# Designing a minibinder for HigA, substitution by substitution

The target is killer suppression protein HigA from Bacillota, or possibly one domain of it. The site is a mostly helical surface that mixes aromatic, small nonpolar, polar and charged side chains.

Target sequence: MVVVGYGNNRTKKLCSDYKQARKLLGDLAAEKLFAALNFIENASTLNDVACFPAYHLHQLLGTQKDHFALDLGRKLGYRMTIKPDPPLSREDNNLDFNSKCSKVKCIIVVEVSNHYE

Starting minibinder, 65 residues: MTDKMGRLAFKFPLQVLMQFYGDLPKSELEKIVDERLKEFLEEFPELSGKTVEELKEAAKEAVNQ

In silico complex, binder last:
């Protein structure tokens, strides 16, 4: 349903190779990453992800305003940063959050990082 | 969180646990799965008792495959 691409080979490897993800992120963060990827791939649009409270999907600010982030576990501090592909138009960016997410059927994973260390 | 979303929301974590830990002895796999299910249920206490029992059975079935 939602098509998932990757912004670079390192991110693609991390999200495709569960043994490497476990090595680099630890078991718990890797579990959350792969579960989130499976959830996104089975979503009809990004709005299904937006409606799942545990992910806290939100649009980023400033220089990353074309990016969204979701939490990979409230105690782990990891997040997945994604962007719509194609980018949202200016008109679509003016929609309420849920309507905006309903326009998104393809995303690029830009980064998996620990932003809370 | 609705019961329908709760069933979907644990389906993918459970699949990942089988992928990650499926080579472990069943007693060790069961401990990990039970810990993750407990954490999930604590996060979503609004799930009905019927749904909680369905998730417990799904976890048991996955471990015993």
């Amino acid at each position: 349903m939602v098509v998932v691409g990757y912004g670079n080979n390192r991110t693609k490897k991390l999200c495709s190779d569960y043994k490497q993800a476990r090595k680099l992120l630890g078991d718990l963060a890797a579990e959350k990453l792969f579960a989130a990827l499976n959830f996104i791939e089975n979503a009809s649009t990004l709005n299904d992800v937006a409606c799942f409270p545990a992910y806290h999907l939100h649009q980023l600010l400033g220089t990353q305003k074309d990016h969204f982030a979701l939490d990979l576990g409230r105690k782990l501090g990891y997040r997945m940063t994604i962007k719509p592909d194609p980018p949202l138009s200016r008109e679509d960016n003016n929609l309420d959050f849920n309507s905006k997410c309903s326009k998104v059927k393809c995303i690029i994973v830009v980064e998996v990082s620990n932003h809370y260390e | 969180m609705t019961d329908k979303m709760g069933r979907l929301a644990f389906k993918f974590p459970l699949q990942v646990l089988m992928q990650f830990y499926g080579d472990l002895p069943k007693s060790e796999l069961e401990k990990i799965v039970d810990e993750r299910l407990k954490e999930f249920l604590e996060e979503f206490p609004e799930l009905s008792g019927k749904t909680v029992e369905e998730l417990k059975e799904a976890a048991k079935e996955a471990v015993n495959q």

All structures and outcomes here are computed predictions, and none comes from a laboratory measurement.

The binder's first helix lies along the site, running from target F52 past N38 and F39 to E31 and Y18. Its second helix and two loops also reach the target. Each variant is compared with the parent sequence, meaning the best design up to that point.

## 1. R36N

R36N is predicted to diminish binding sharply. In the binder's second helix, R36 rests against target L28 and forms a salt bridge with target E31. The variant cannot be placed reliably, but a short, neutral asparagine is probably unable to reproduce arginine's reach and pairing.

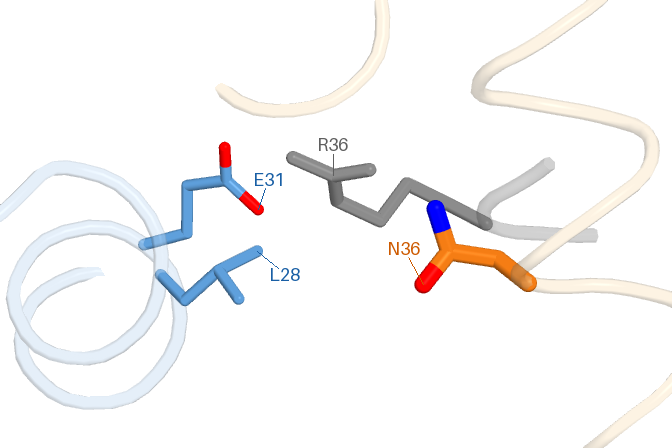
R36N overlaid on the parent pose, with the old side chain in gray, the new one in orange, and target L28 and E31 in blue. In every panel, a dashed line is a polar contact in that particular model; the text follows the consensus of the predictions, so the two can differ.

## 2. Q19R

With Q19R, the modelled interaction is essentially unchanged, and the parent sequence stays. Glutamine and arginine both lie against target Y18 from the first helix, suggesting that their similar hydrocarbon stems serve equally well.

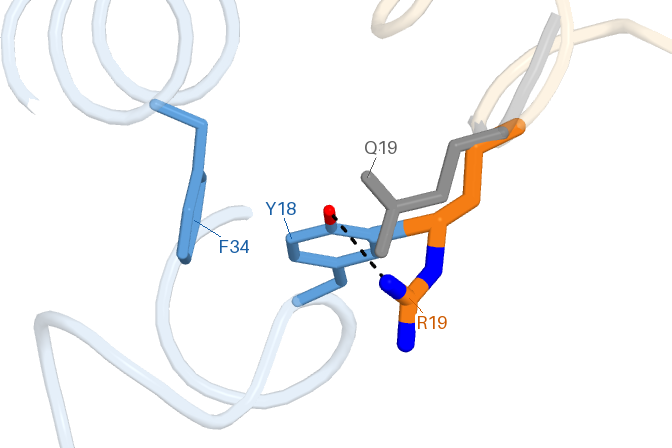
Q19R beside target Y18 and F34.

## 3. F20M and R36K

Together, F20M and R36K are predicted to destabilize the complex severely. Binder F20 normally nestles among target Y18, R22, A30 and E31, while binder R36 pairs with that same glutamate. Losing either the ring or the arginine could be responsible, and no dependable structure emerges to explain the result.

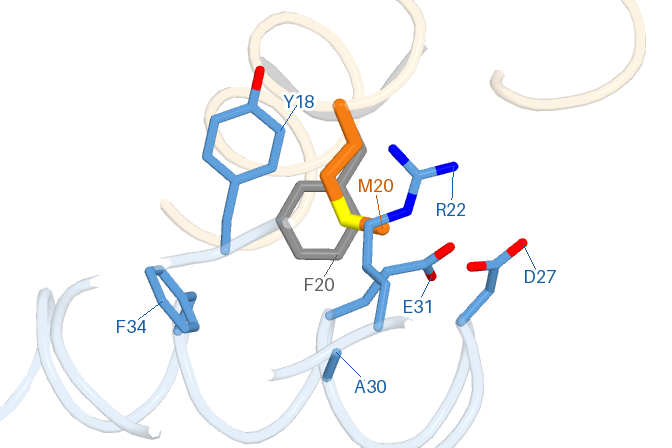
F20M overlaid on the parent pose among target Y18, R22, A30, E31 and F34.

## 4. Q19E and Y21N

The combination of Q19E and Y21N is computed to be highly unfavorable, leaving the binder's position uncertain. In the parent sequence, Q19 touches target Y18, and Y21 lies against target D27 and E31, hydrogen-bonding to the latter. Asparagine may be too short to replace tyrosine, though the added negative charge could also contribute.

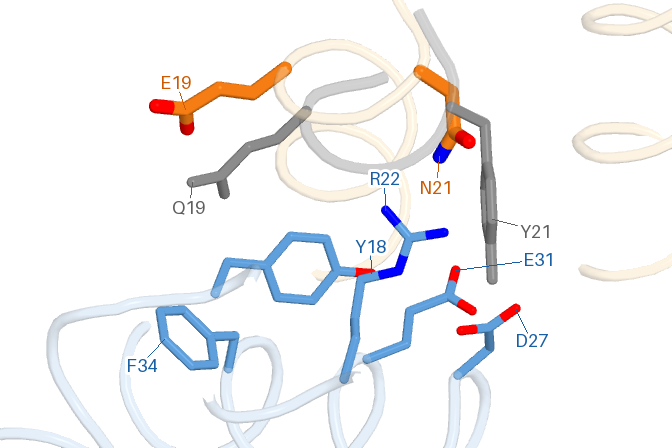
Y21N and Q19E near target Y18, R22, D27 and E31.

## 5. M5Q and P13H

M5Q and P13H together are predicted to boost binding, and both enter the parent sequence. Binder Q5 retains methionine's contact with target F52 and adds a hydrogen bond to the backbone of target C51. Binder H13 keeps proline's contact with target A35, reaches target K32 and hydrogen-bonds to target E31. Removing proline may also relieve strain in the first helix. Because the substitutions arrive together, neither can take sole credit.

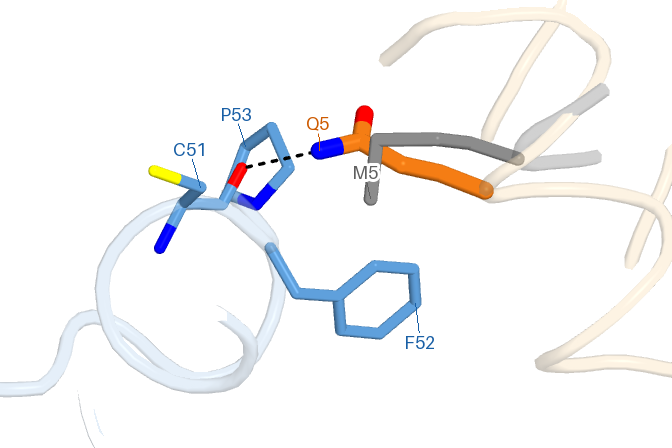
M5Q beside target C51, F52 and P53.

## 6. Q5Y

Q5Y is computed to be about neutral and is not retained. Tyrosine lies along target D48, C51 and F52, hydrogen-bonding to D48 in place of the C51 backbone. Target F52 also gains contact with binder F44 and loses it with M1, while binder F20 slips off target F34. These exchanges appear to balance.

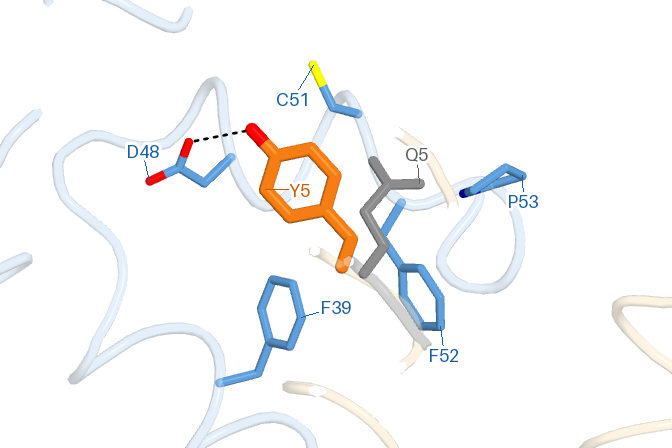
Q5Y among target D48, C51, F52 and P53.

## 7. Q15E and F44L

Introducing Q15E and F44L leaves predicted binding much as it was, so neither is kept. Binder residue 15 only grazes target N38 in either form, and loop residue 44 moves from target A54 to F52. Binder E43 gains a salt bridge with target K32, and binder Q5 switches its hydrogen bond to the backbone of target D48. A new salt bridge need not bring a net gain.

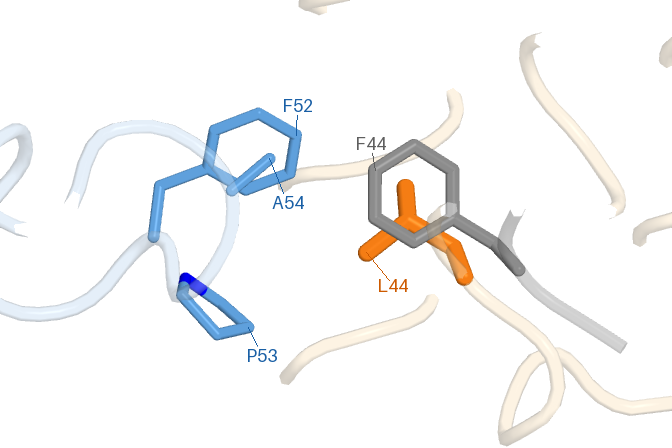
F44L near target F52, P53 and A54.

## 8. R36F

The modelled interaction gets much weaker with R36F. Phenylalanine finds no stable contact to replace arginine's packing against target L28 or its salt bridge with target E31. Binder Y21 also loses its hydrogen bond to that glutamate, suggesting that arginine helps organize the polar groups around it.

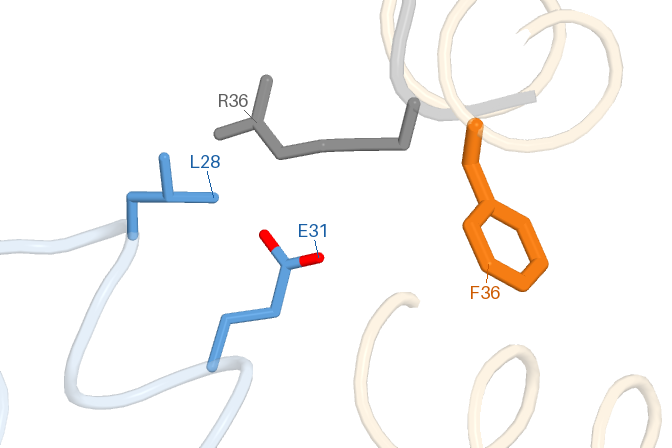
R36F with target L28 and E31.

## 9. Q15T and F20L

Pairing Q15T with F20L is predicted to diminish binding greatly, and no trustworthy arrangement is found. In the parent sequence, Q15 merely brushes target N38, whereas F20 is surrounded by target Y18, R22, A30, E31 and F34. Losing the broad ring is therefore the likelier cause, although threonine can also disfavor a helix.

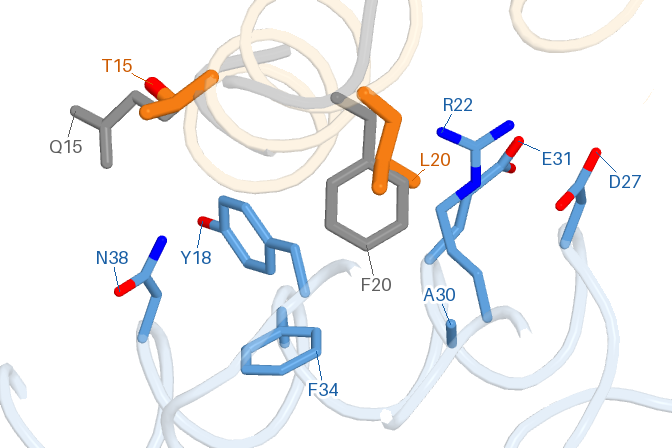
F20L and Q15T with target Y18, R22, E31, F34 and N38.

## 10. Y21K

Y21K is computed to be strongly unfavorable. Lysine trades tyrosine's hydrogen bond and packing at target E31 for salt bridges with target D27 and E31. However, binder Q19 leaves target Y18, and binder F20 loses its packing and backbone hydrogen bond with target R22. Complementary charge apparently cannot make up for unsettling this end of the helix.

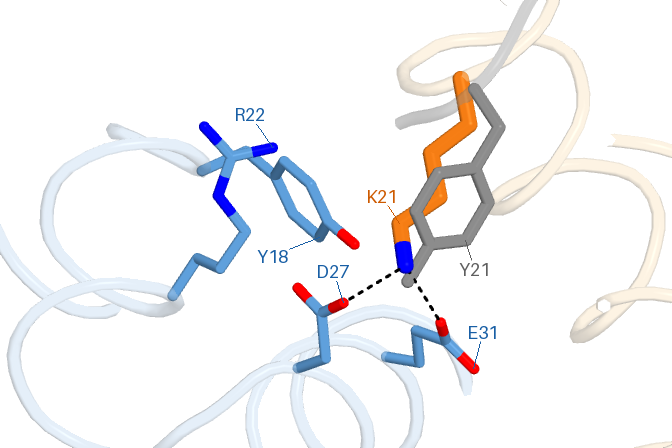
Y21K near target Y18, R22, D27 and E31.

## 11. V16I and F20Q

With V16I and F20Q, the modelled interaction becomes far weaker and its geometry unreliable. Binder V16 ordinarily fits against target E31, F34 and A35, one helical turn from binder F20. Isoleucine could crowd this space, or polar glutamine could be a poor match for the surface the ring covered. The effects cannot be separated here.

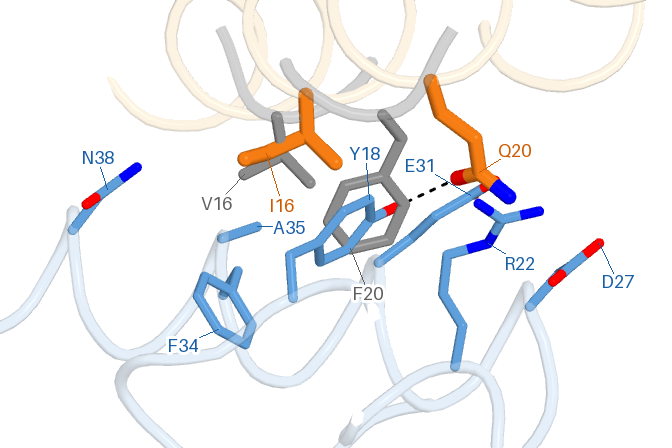
F20Q and V16I among target Y18, R22, E31, F34 and A35.

## 12. M1I

M1I makes little difference to predicted binding and is not carried forward. At the binder's N terminus, isoleucine touches target F52 and P53 just as methionine does, so either nonpolar side chain seems adequate.

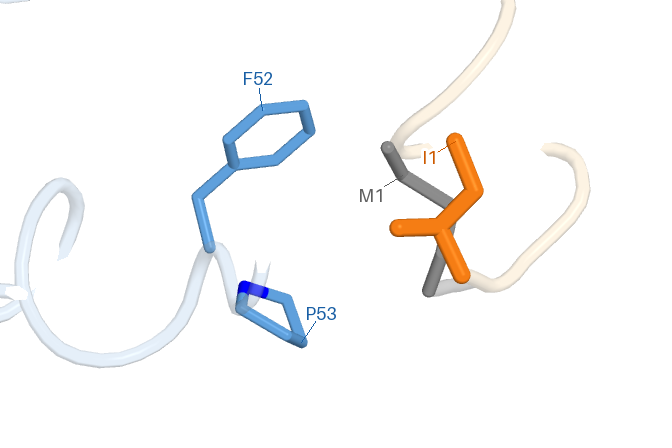
M1I beside target F52 and P53.

## 13. M1K and Y21R

M1K combined with Y21R is predicted to destabilize the complex markedly. Binder K1 no longer settles on target F52 and P53. Binder R21 forms a salt bridge with target E31 but brings its positive charge close to target R22. As with Y21K, binder Q19 loses target Y18 and binder F20 loses its backbone hydrogen bond. That resemblance implicates position 21 without clearing M1K.

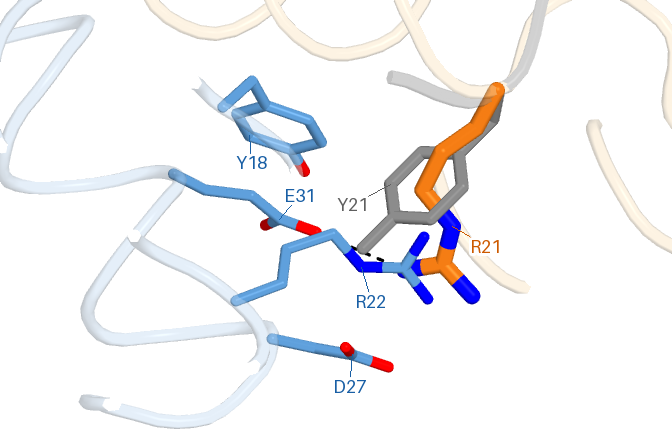
Y21R near target Y18, R22, D27 and E31.

## 14. Y21L

Under Y21L, the modelled interaction weakens greatly. Leucine only skims target R22 and E31 and has no hydroxyl to hydrogen-bond with the glutamate. Again, binder Q19 separates from target Y18, and the backbone bond between binder F20 and target R22 disappears. Tyrosine's shape and hydroxyl together may keep these neighbors seated.

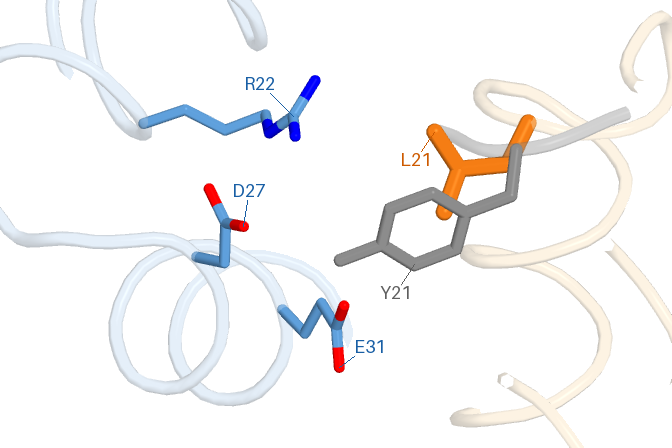
Y21L beside target R22, D27 and E31.

## 15. R36K

On its own, R36K is predicted to diminish binding steeply. Lysine preserves the salt bridge with target E31, but contact with target L28 vanishes, as does binder H13's hydrogen bond to the glutamate. Positive charge alone thus seems insufficient. Arginine's longer reach and flat guanidinium group may let neighboring donors share target E31.

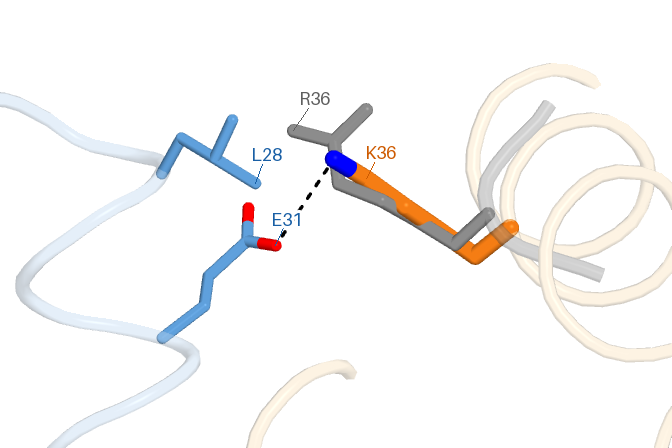
R36K with target L28 and E31.

## 16. Q19R and F20M

The variant carrying Q19R and F20M is computed to be very unfavorable. Binder R19 adds a hydrogen bond to target Y18. Binder M20 keeps most of phenylalanine's contacts, exchanging target F34 for D27, while binder V16 loses target A35. These modest changes do not readily explain so large a drop. Since Q19R alone was neutral in the starting design, suspicion falls on replacing the rigid ring with a flexible chain.

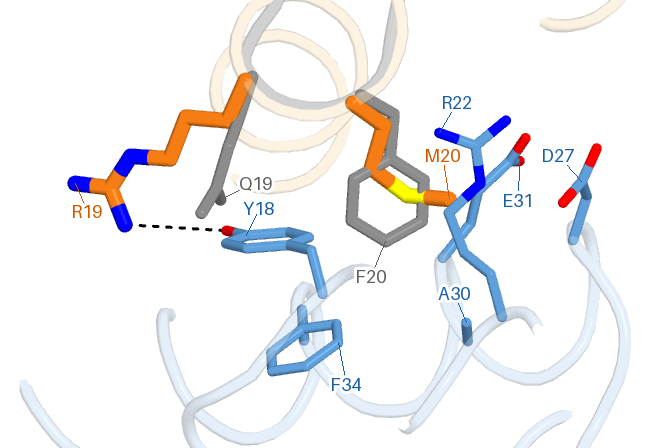
F20M and Q19R among target Y18, R22, D27, E31 and F34.

## 17. A9P and R36K

A9P together with R36K is predicted to destabilize the complex heavily, with no reliable placement of the binder. Binder A9 sits against target F52 from within the first helix, where proline could disrupt the backbone. R36K, which alters the partner of target E31, is already very damaging alone, so proline's contribution is unknown.

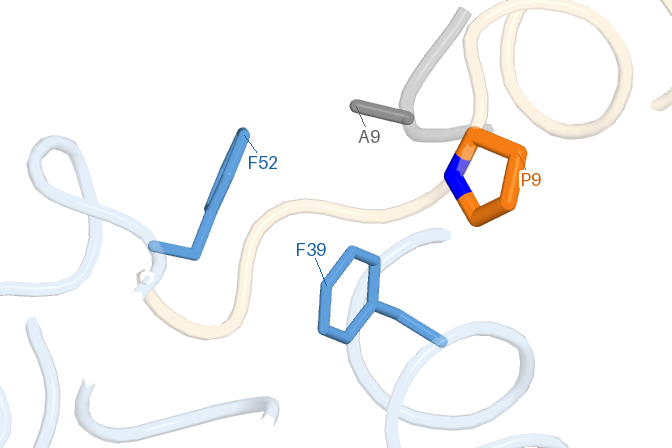
A9P overlaid on the parent pose beside target F39 and F52.

## 18. F12L

With F12L, the modelled interaction gets stronger, and the substitution joins the parent sequence. Leucine maintains phenylalanine's packing against target N38, F39 and N42 and adds a backbone hydrogen bond to N38. Binder Q15 now hydrogen-bonds to that asparagine too, so the smaller side chain may let the first helix sit more snugly. Elsewhere, binder F44 shifts from target A54 to F52, and binder R36 leaves target L28. Binder Y21 loses its packing against target E31 but keeps the hydrogen bond.

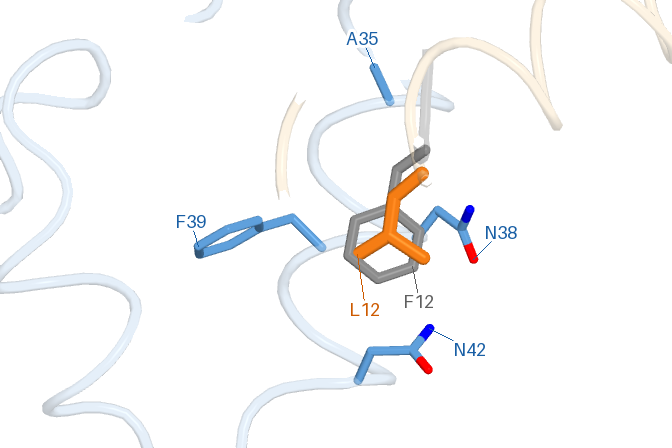
F12L among target A35, N38, F39 and N42.

## The final design

The best design carries M5Q, P13H and F12L. It is predicted to bind far better than the starting design, and its interface is modelled with confidence.

Final sequence: MTDKQGRLAFKLHLQVLMQFYGDLPKSELEKIVDERLKEFLEEFPELSGKTVEELKEAAKEAVNQ

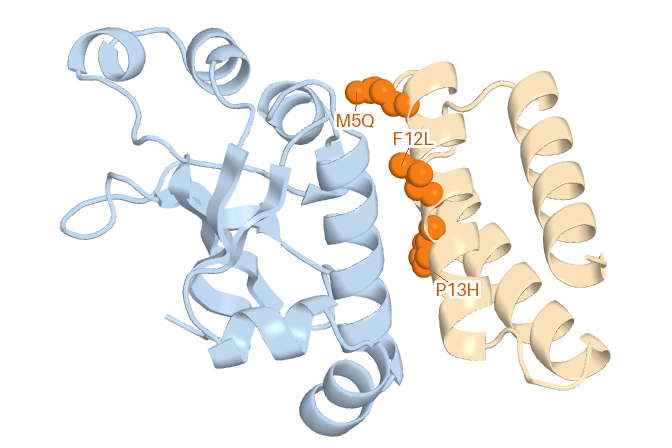
The final complex, with the target in pale blue, the binder in pale orange and the side chains changed by M5Q, P13H and F12L as orange spheres.

## What HigA wants from a binder

The predictions favor a binder that surrounds target E31, with a salt bridge from R36, hydrogen bonds from H13 and Y21, and nonpolar packing from V16 and L17. They also favor phenylalanine at binder position 20, among target Y18, R22, A30 and F34, although that position was only ever changed alongside another.

Farther along the helix, the models prefer leucine to phenylalanine at binder position 12, against target N38, F39 and N42. Q5, which hydrogen-bonds to the backbone of target C51, is favored jointly with H13. The edges appear more tolerant, accepting isoleucine at binder position 1, tyrosine at 5, arginine at 19, and glutamate at 15 paired with leucine at 44.

The predictions argue against replacing binder F20, Y21 or R36, even with residues that preserve hydrophobicity or offer a salt bridge. Around target E31, they favor side chains whose shape and hydrogen-bonding geometry leave the neighboring contacts intact.